The target is a calcineurin-like phosphoesterase domain-containing protein from Paracoccaceae.

Target sequence: MANQTDGHRIYAIGDIHGCLDELTRVQKNIRQDLKNRPHPNPVTIYLGDFIDRGPDSRGVIDNLIAQDAAPNHTHMLFGNHDEMLLTYLKDATIPIRPNGPKINKIHWLHELGGGAETLRSYGVNGASFENPSAKQGEFIAALPDTHLQFFTNLELYIRLGSYLFVHAGINPDVALKDQTQDDLIWMREPFLSSDKDHGFTVVHGHTPVHAVENHGNRIAIDTGAVFGRYLSCLVLEDTDQSLLTDDGLKPCPPR

Starting binder sequence: GAKTLDQLYKEFEETQAKYLAQKDFVEKYPGVEPKKNNQKLRDLFGDRANVFEQIITVMPQLEQ

Structure prediction before any mutation:
Amino acid sequence: MANQTDGHRIYAIGDIHGCLDELTRVQKNIRQDLKNRPHPNPVTIYLGDFIDRGPDSRGVIDNLIAQDAAPNHTHMLFGNHDEMLLTYLKDATIPIRPNGPKINKIHWLHELGGGAETLRSYGVNGASFENPSAKQGEFIAALPDTHLQFFTNLELYIRLGSYLFVHAGINPDVALKDQTQDDLIWMREPFLSSDKDHGFTVVHGHTPVHAVENHGNRIAIDTGAVFGRYLSCLVLEDTDQSLLTDDGLKPCPPR
Amino acid sequence: GAKTLDQLYKEFEETQAKYLAQKDFVEKYPGVEPKKNNQKLRDLFGDRANVFEQIITVMPQLEQ
């Protein structure tokens, strides 16, 4: 029988949204778990949405770049908020979803987007969605080349064993090779309501839940850290599914 | 399951009203149970943000 995690212990981490203190706490818990339970092939997978809304987006990116410099074992996935930053760098006037309903005209810099908090973390203050171009030049100048490279190198998904890791989800009606970037980072329905057996279990963030949810065909791990809840760390090894907490491992909720 | 755009706009108006009322309360009464009331404000912001993102991800079929 094939190993469900392909010989790895996987630590999957939900949406961070600038919550540096939560990120460092989870990373400390991972280091302690590996000390208590050594493993030859650990992998850490961050599910995207590293920035926006929270207090220290720049600090989160600094932290993650330092993790990526360690030998192997880390994957950084691309979230829709990470795309919003890249869109802003290219054209500061583009709203979050330019082709959608009227409310889609809300800009990344609006509090619902959270981009003003990101710019502030880089020392760029006073950004306004009413004049979104005004601070673009300052932000371009403040953004280190290593940070730009971090965002441009984010991965759309990772397949390991019986698991697929992706920021938002998949379109259940198309094969994995035919998924669009937009679906992979924005998906909600019909993915969330689907009970389709994809042939793998999808581990995803993007849609906040109050606690980790296991639906069998998917595991939702965005537990709303930026909203004052907590940053989840799912641990997958062979057939075991656990949550890593300050008090050690707890069973992942059953389906 | 899937909500209509009209249902989502109604939910957005409801979550916005709750958020703004709580924001006004916290600003006027910062000393009243601040841990509890600031957490409630963060929860309401999250509820509003979640409905907003549902609205902007609605991709109705042509003439949807």

All structures and outcomes here are computed predictions, not experimental measurements.

## F12N and I55V

Do F12N and I55V together improve the starting binder?

No, predicted binding is far worse. Binder F12, on helix 1, rests against target I103 and L112, and binder I55, on helix 2, also meets I103. The variant cannot be placed reliably on the target. Lost hydrophobic contact is a plausible cause, though neither substitution is tested alone.

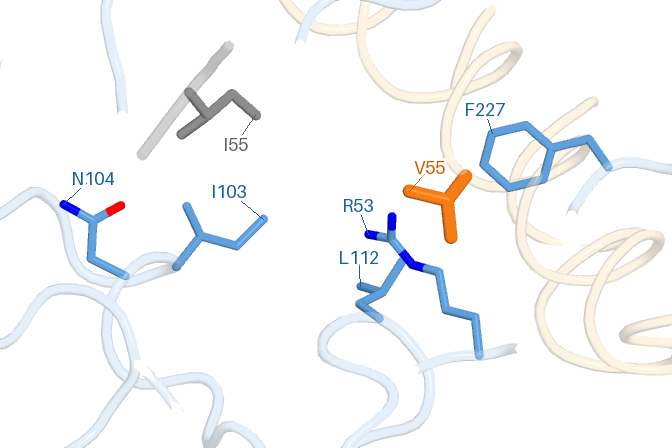
I55V, with the old side chain gray, the new one orange and target residues, including I103 and L112, blue. Throughout, dashed lines are the polar contacts of just the one model drawn; the text follows the consensus of the predictions, so the two can differ.

## R48L and Q54Y

What is the predicted effect of R48L with Q54Y?

Positive. On binder helix 2, L48 gives up arginine's salt bridge to target E111 but still touches L112, while Y54, like glutamine, lies against target R188. Binder Y19 now contacts target E111, and binder K23 forms a salt bridge with it. Either substitution could account for the gain. This variant becomes the parent, the design on which further substitutions are made.

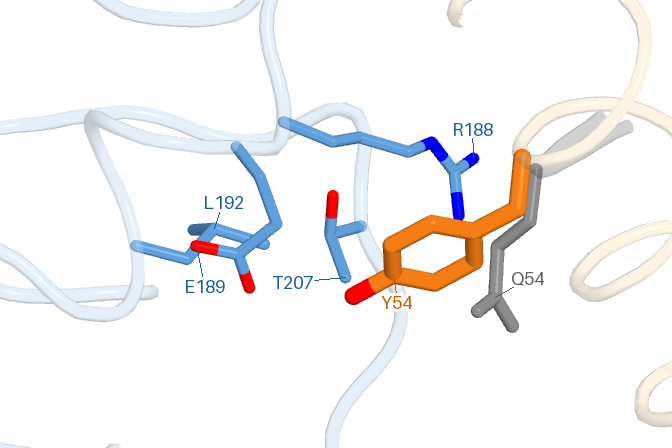
Q54Y, shown with target R188, E189, L192 and T207.

## R42I and Y54E

Do R42I and Y54E weaken or strengthen the binder's modelled grip?

They weaken it. Binder I42 keeps arginine's contact with target F227, but binder Q39 loses target G228, and binder E54 only grazes target R188. Although its charge complements arginine, the glutamate forms no salt bridge. Either substitution could be responsible.

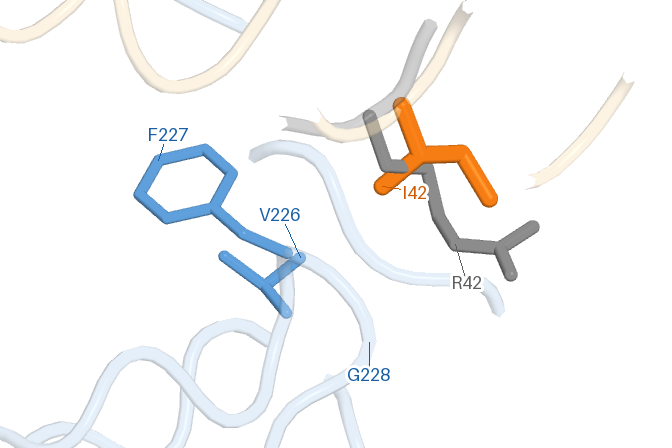
R42I, shown with target V226, F227 and G228.

## R42V

What is predicted for complex formation with R42V?

It is disfavoured. Binder V42 still meets target F227, yet binder Q39 again loses target G228. This suggests that a short, beta-branched side chain holds helix 2 less well against this target loop.

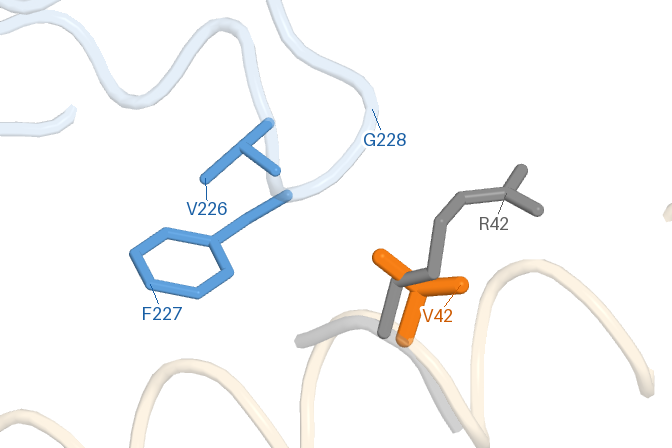
R42V, shown with target V226, F227 and G228.

## Q39L

Relative to the parent, would Q39L be expected to raise or lower binding?

Neither, so the parent stays. Leucine keeps the contact with target G228 but cannot reproduce glutamine's hydrogen bond to the F227 backbone. Other contacts may compensate: binder R42 now hydrogen-bonds to the backbone of target V226, and binder N50 reaches target P208.

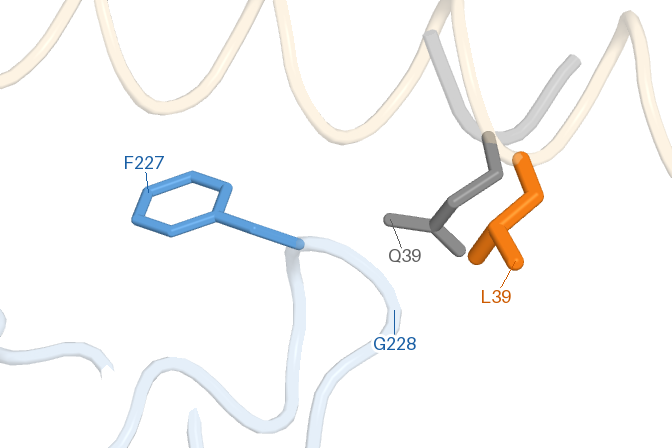
Q39L, shown with target F227 and G228.

## I56V

Does I56V improve predicted binding?

No, it is roughly neutral and is not kept. Like isoleucine, valine on helix 2 sits against target R97, N104 and W186 and makes a backbone hydrogen bond to R97. The extra carbon appears dispensable in this parent.

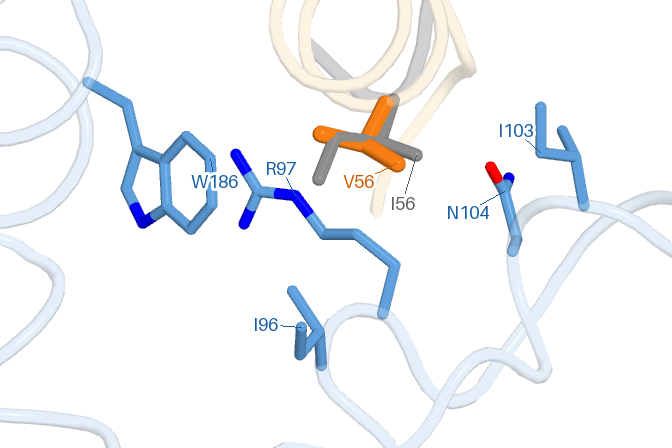
I56V, shown with target R97, N104 and W186.

## F12I and E53Q

What is the predicted effect of F12I with E53Q?

Strongly negative. In the parent, binder E53 forms salt bridges with target R53 and R188, hydrogen-bonds to H81 and touches W186, while binder F12 covers target I103 and L112. The variant has no dependable bound structure. Losing the charge, the aromatic ring or both could explain this.

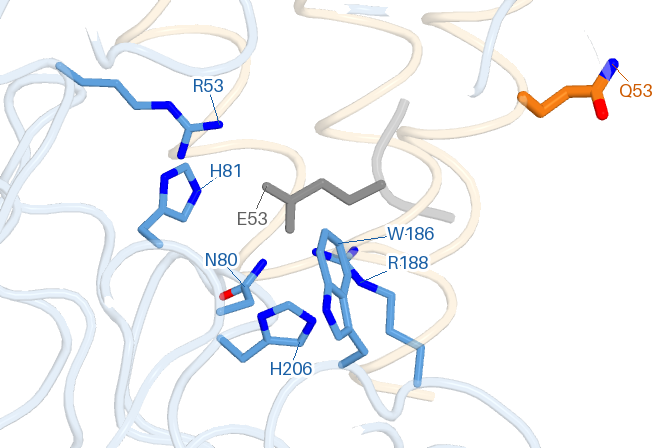
E53Q, shown with target R53, H81, W186 and R188.

## K23E and F52V

Do K23E and F52V weaken or strengthen the predicted grip?

They weaken it greatly, leaving the binder's placement uncertain. K23E puts a negative charge where lysine pairs with target E111, inviting repulsion. F52V shrinks a side chain nestled among target I96, I103, I106 and L112. Both look costly, but their effects cannot be separated here.

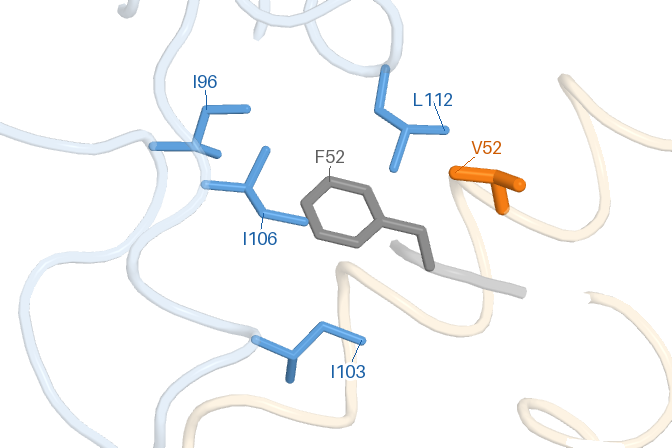
F52V, shown with target I96, I103, I106 and L112.

## M59L

How is M59L predicted to affect complex formation?

It leaves it essentially unaffected, and methionine stays. Binder M59, late in helix 2, touches target P101, whereas leucine makes no lasting contact. That interaction seems to contribute little.

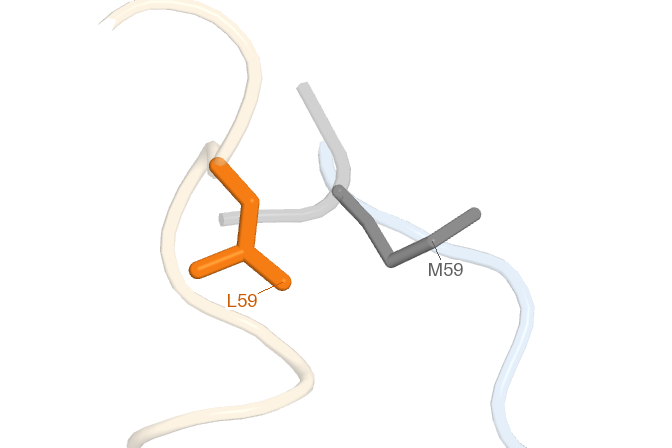
M59L, with no target residue near enough to draw.

## K23N

Would K23N be expected to raise or lower binding relative to the parent?

Lower it, and by a lot. Binder K23 ties helix 1 to target E111 through a salt bridge, which the shorter, neutral asparagine cannot form. No trustworthy bound arrangement emerges, suggesting that this parent relies on lysine's charge and reach.

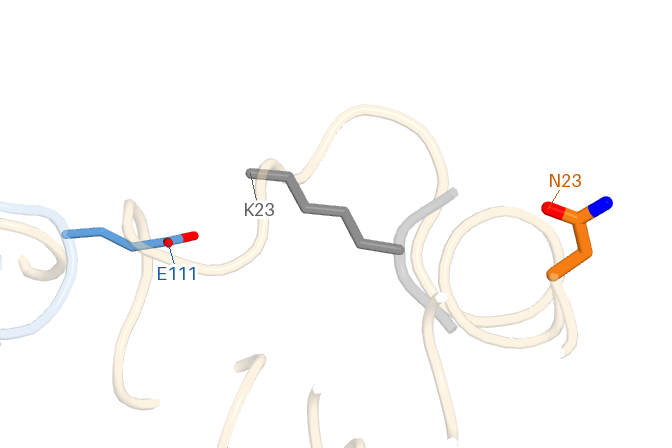
K23N, shown with target E111.

## R42K

Does R42K improve computed binding?

No, it is about the same, and arginine stays. Lysine still lies against target F227, while binder N50 gains contact with target P208 and binder I56 with target I103. Taken with the isoleucine and valine variants, this suggests that position 42 prefers a long, flexible, positive side chain.

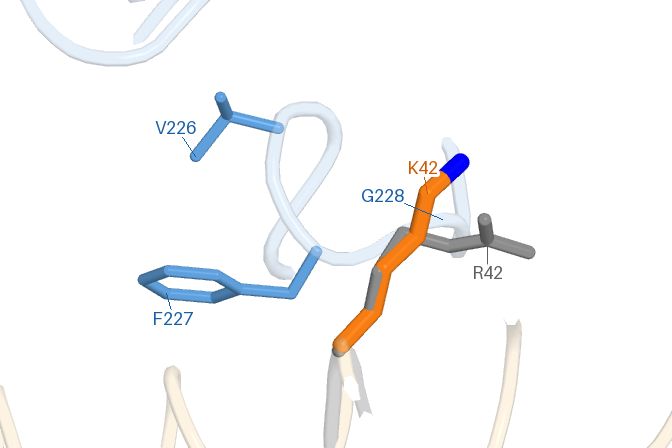
R42K, shown with target V226, F227 and G228.

## Y9L and L48Y

In brief, what is the predicted effect of Y9L with L48Y?

Very negative. In the parent, binder Y9 contacts target I103 and binder L48 contacts target L112. The variant's structure is too uncertain to assign contacts. Removing a ring at position 9 may leave a gap, or adding one at 48 may cause crowding.

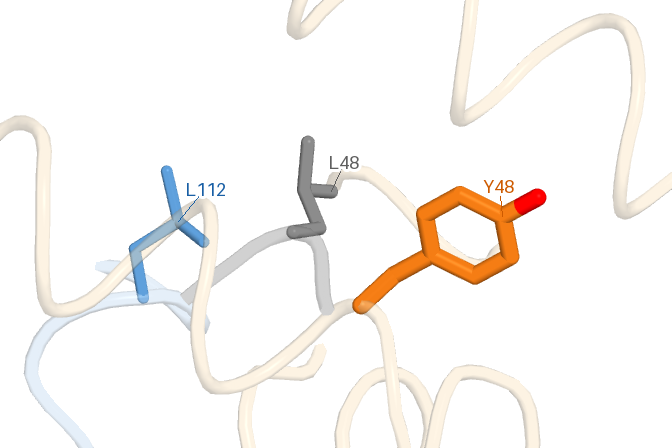
L48Y, shown with target L112.

## K23M

Does K23M weaken or strengthen the modelled grip?

It weakens it, though less than K23N does. Methionine approaches lysine's length but is uncharged, so the salt bridge to target E111 disappears, and no stable contact replaces it. This supports a role for the charge. The contacts do not explain why asparagine costs more.

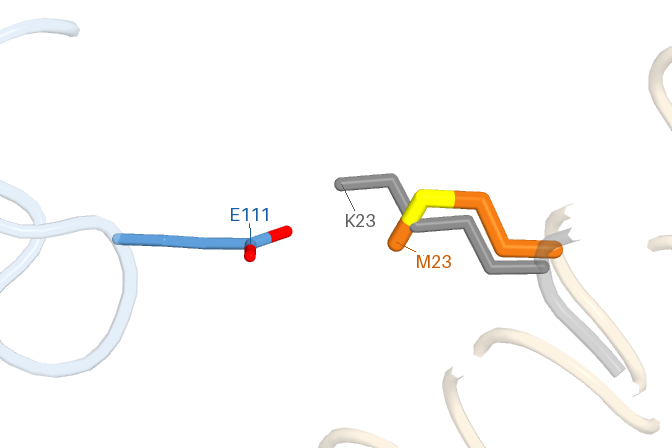
K23M, shown with target E111.

## D43I

What outcome is predicted for complex formation with D43I?

Little change, so the parent stands. Binder D43 forms a salt bridge with target R229, whereas isoleucine merely brushes F227. Binder Q39 shifts its hydrogen bond from the backbone of target F227 to that of G228, and binder A49 and N50 gain contacts with target F227 and P208, respectively. These adjustments may offset the loss.

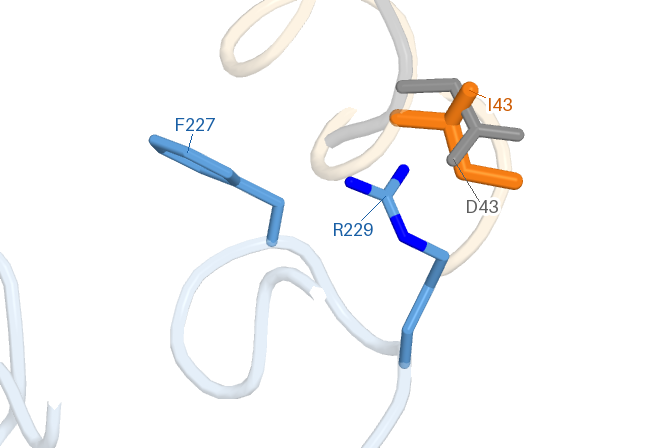
D43I, shown with target F227 and R229.

## G46Y and F52Y

Compared with the parent, would G46Y and F52Y be expected to raise or lower binding?

Lower it sharply. Where binder G46 scarcely reaches target F227, tyrosine contacts F227 and P208 and hydrogen-bonds to the P208 backbone. However, binder Y52 loses target I103, binder E53 loses its hydrogen bond to target H81, and binder Q39 and Y54 part from target G228 and R188, respectively. Added bulk at 46 may displace helix 2, or the hydroxyl at 52 may suit its hydrophobic surroundings poorly.

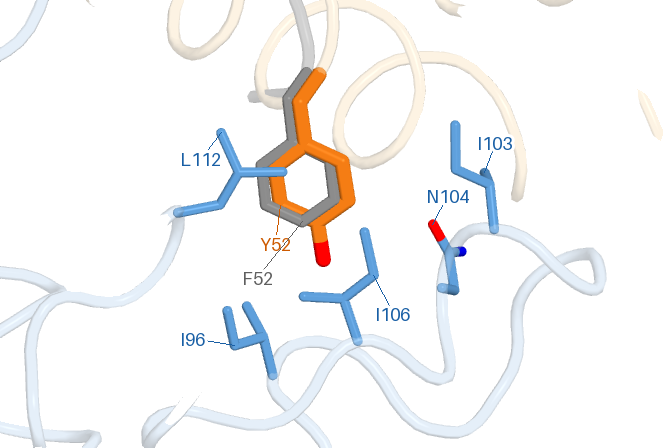
F52Y, shown with target I96, I103, I106 and L112.

## A17K

Does A17K improve predicted binding?

No, it is roughly neutral and is left behind. Neither alanine nor lysine at this helix 1 position makes persistent contact with the target, which probably explains why.

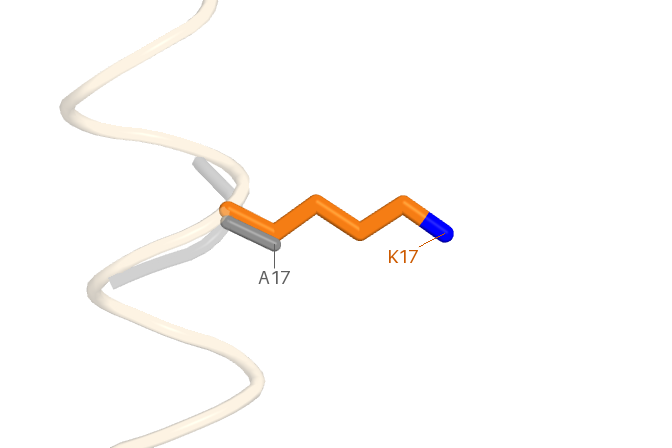
A17K, with no target residue close enough to show.

## F52W

What is the computed effect of F52W on binding?

Positive. Tryptophan keeps phenylalanine's contacts with target I96, I106 and L112, gives up I103, and reaches H110 and G113. Binder E53 gains a hydrogen bond to target N80, and binder I56 trades target N104 for I96 and I106. Binder Y19 no longer rests on target E111, and binder N50 loses a backbone hydrogen bond to target R188. The larger ring probably fills this hydrophobic patch well enough to outweigh the losses. F52W joins the parent.

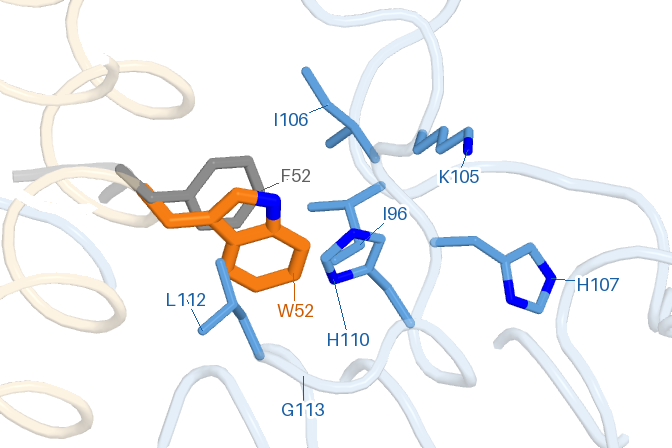
F52W, shown with target I96, I106, H110, L112 and G113.

## P60M

Does P60M weaken or strengthen the predicted grip?

It strengthens it and is kept. Binder P60 has no consistent target contact, whereas methionine settles against target R97, D182 and W186. Binder Q61 adds a hydrogen bond to the backbone of target E189, although binder F45 leaves target R53 and binder I56 loses its backbone hydrogen bond to target R97. The new packing probably helps, and removing proline may also steady the end of helix 2.

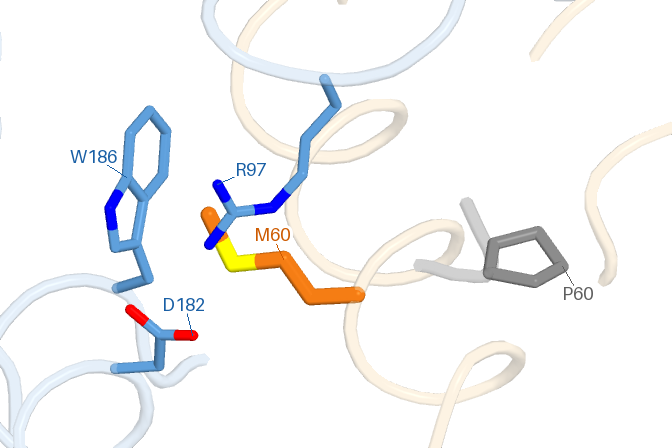
P60M, shown with target R97, D182 and W186.

## What the predictions favour

The best design carries R48L, F52W, Q54Y and P60M. It is predicted to bind far better than the start, with a confidently modelled interface.

Final binder sequence: GAKTLDQLYKEFEETQAKYLAQKDFVEKYPGVEPKKNNQKLRDLFGDLANVWEYIITVMMQLEQ

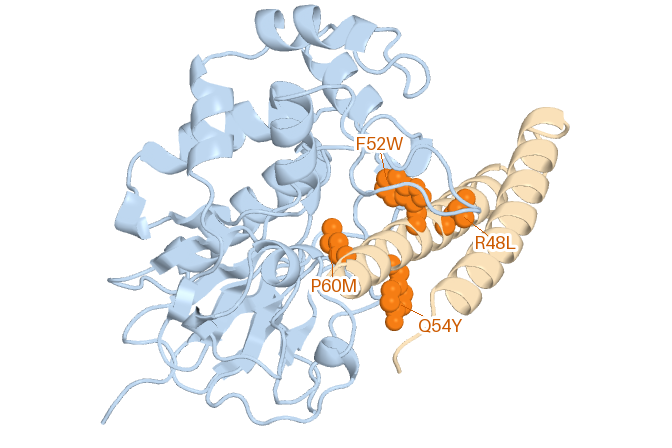
The final complex, with the target pale blue, the binder pale orange and side chains that differ from the start as orange spheres.

The predictions favour hydrophobic cover for target I96, I103, I106 and L112. Tryptophan is the best residue tried at binder position 52, supported by binder Y9, F12, L48, I55 and I56. Methionine at 60 extends the interface over target R97, D182 and W186.

Beside this patch, binder E53 pairs with target R53 and R188, and binder Y54 lies against target R188, though neither binder position is tested alone. Long, positive side chains are favoured at binder position 42, against target F227, and at 23, near target E111, although the K23 salt bridge is not among the final model's contacts. Binder positions 17, 39, 43, 56 and 59 tolerate the substitutions tried.

The predictions argue against removing the charge at binder position 23 or placing a beta-branched residue at 42. Less certainly, because the evidence comes from paired substitutions, they also disfavour shrinking the aromatics at 9, 12 and 52, neutralising E53, or introducing tyrosine at 46, 48 or 52.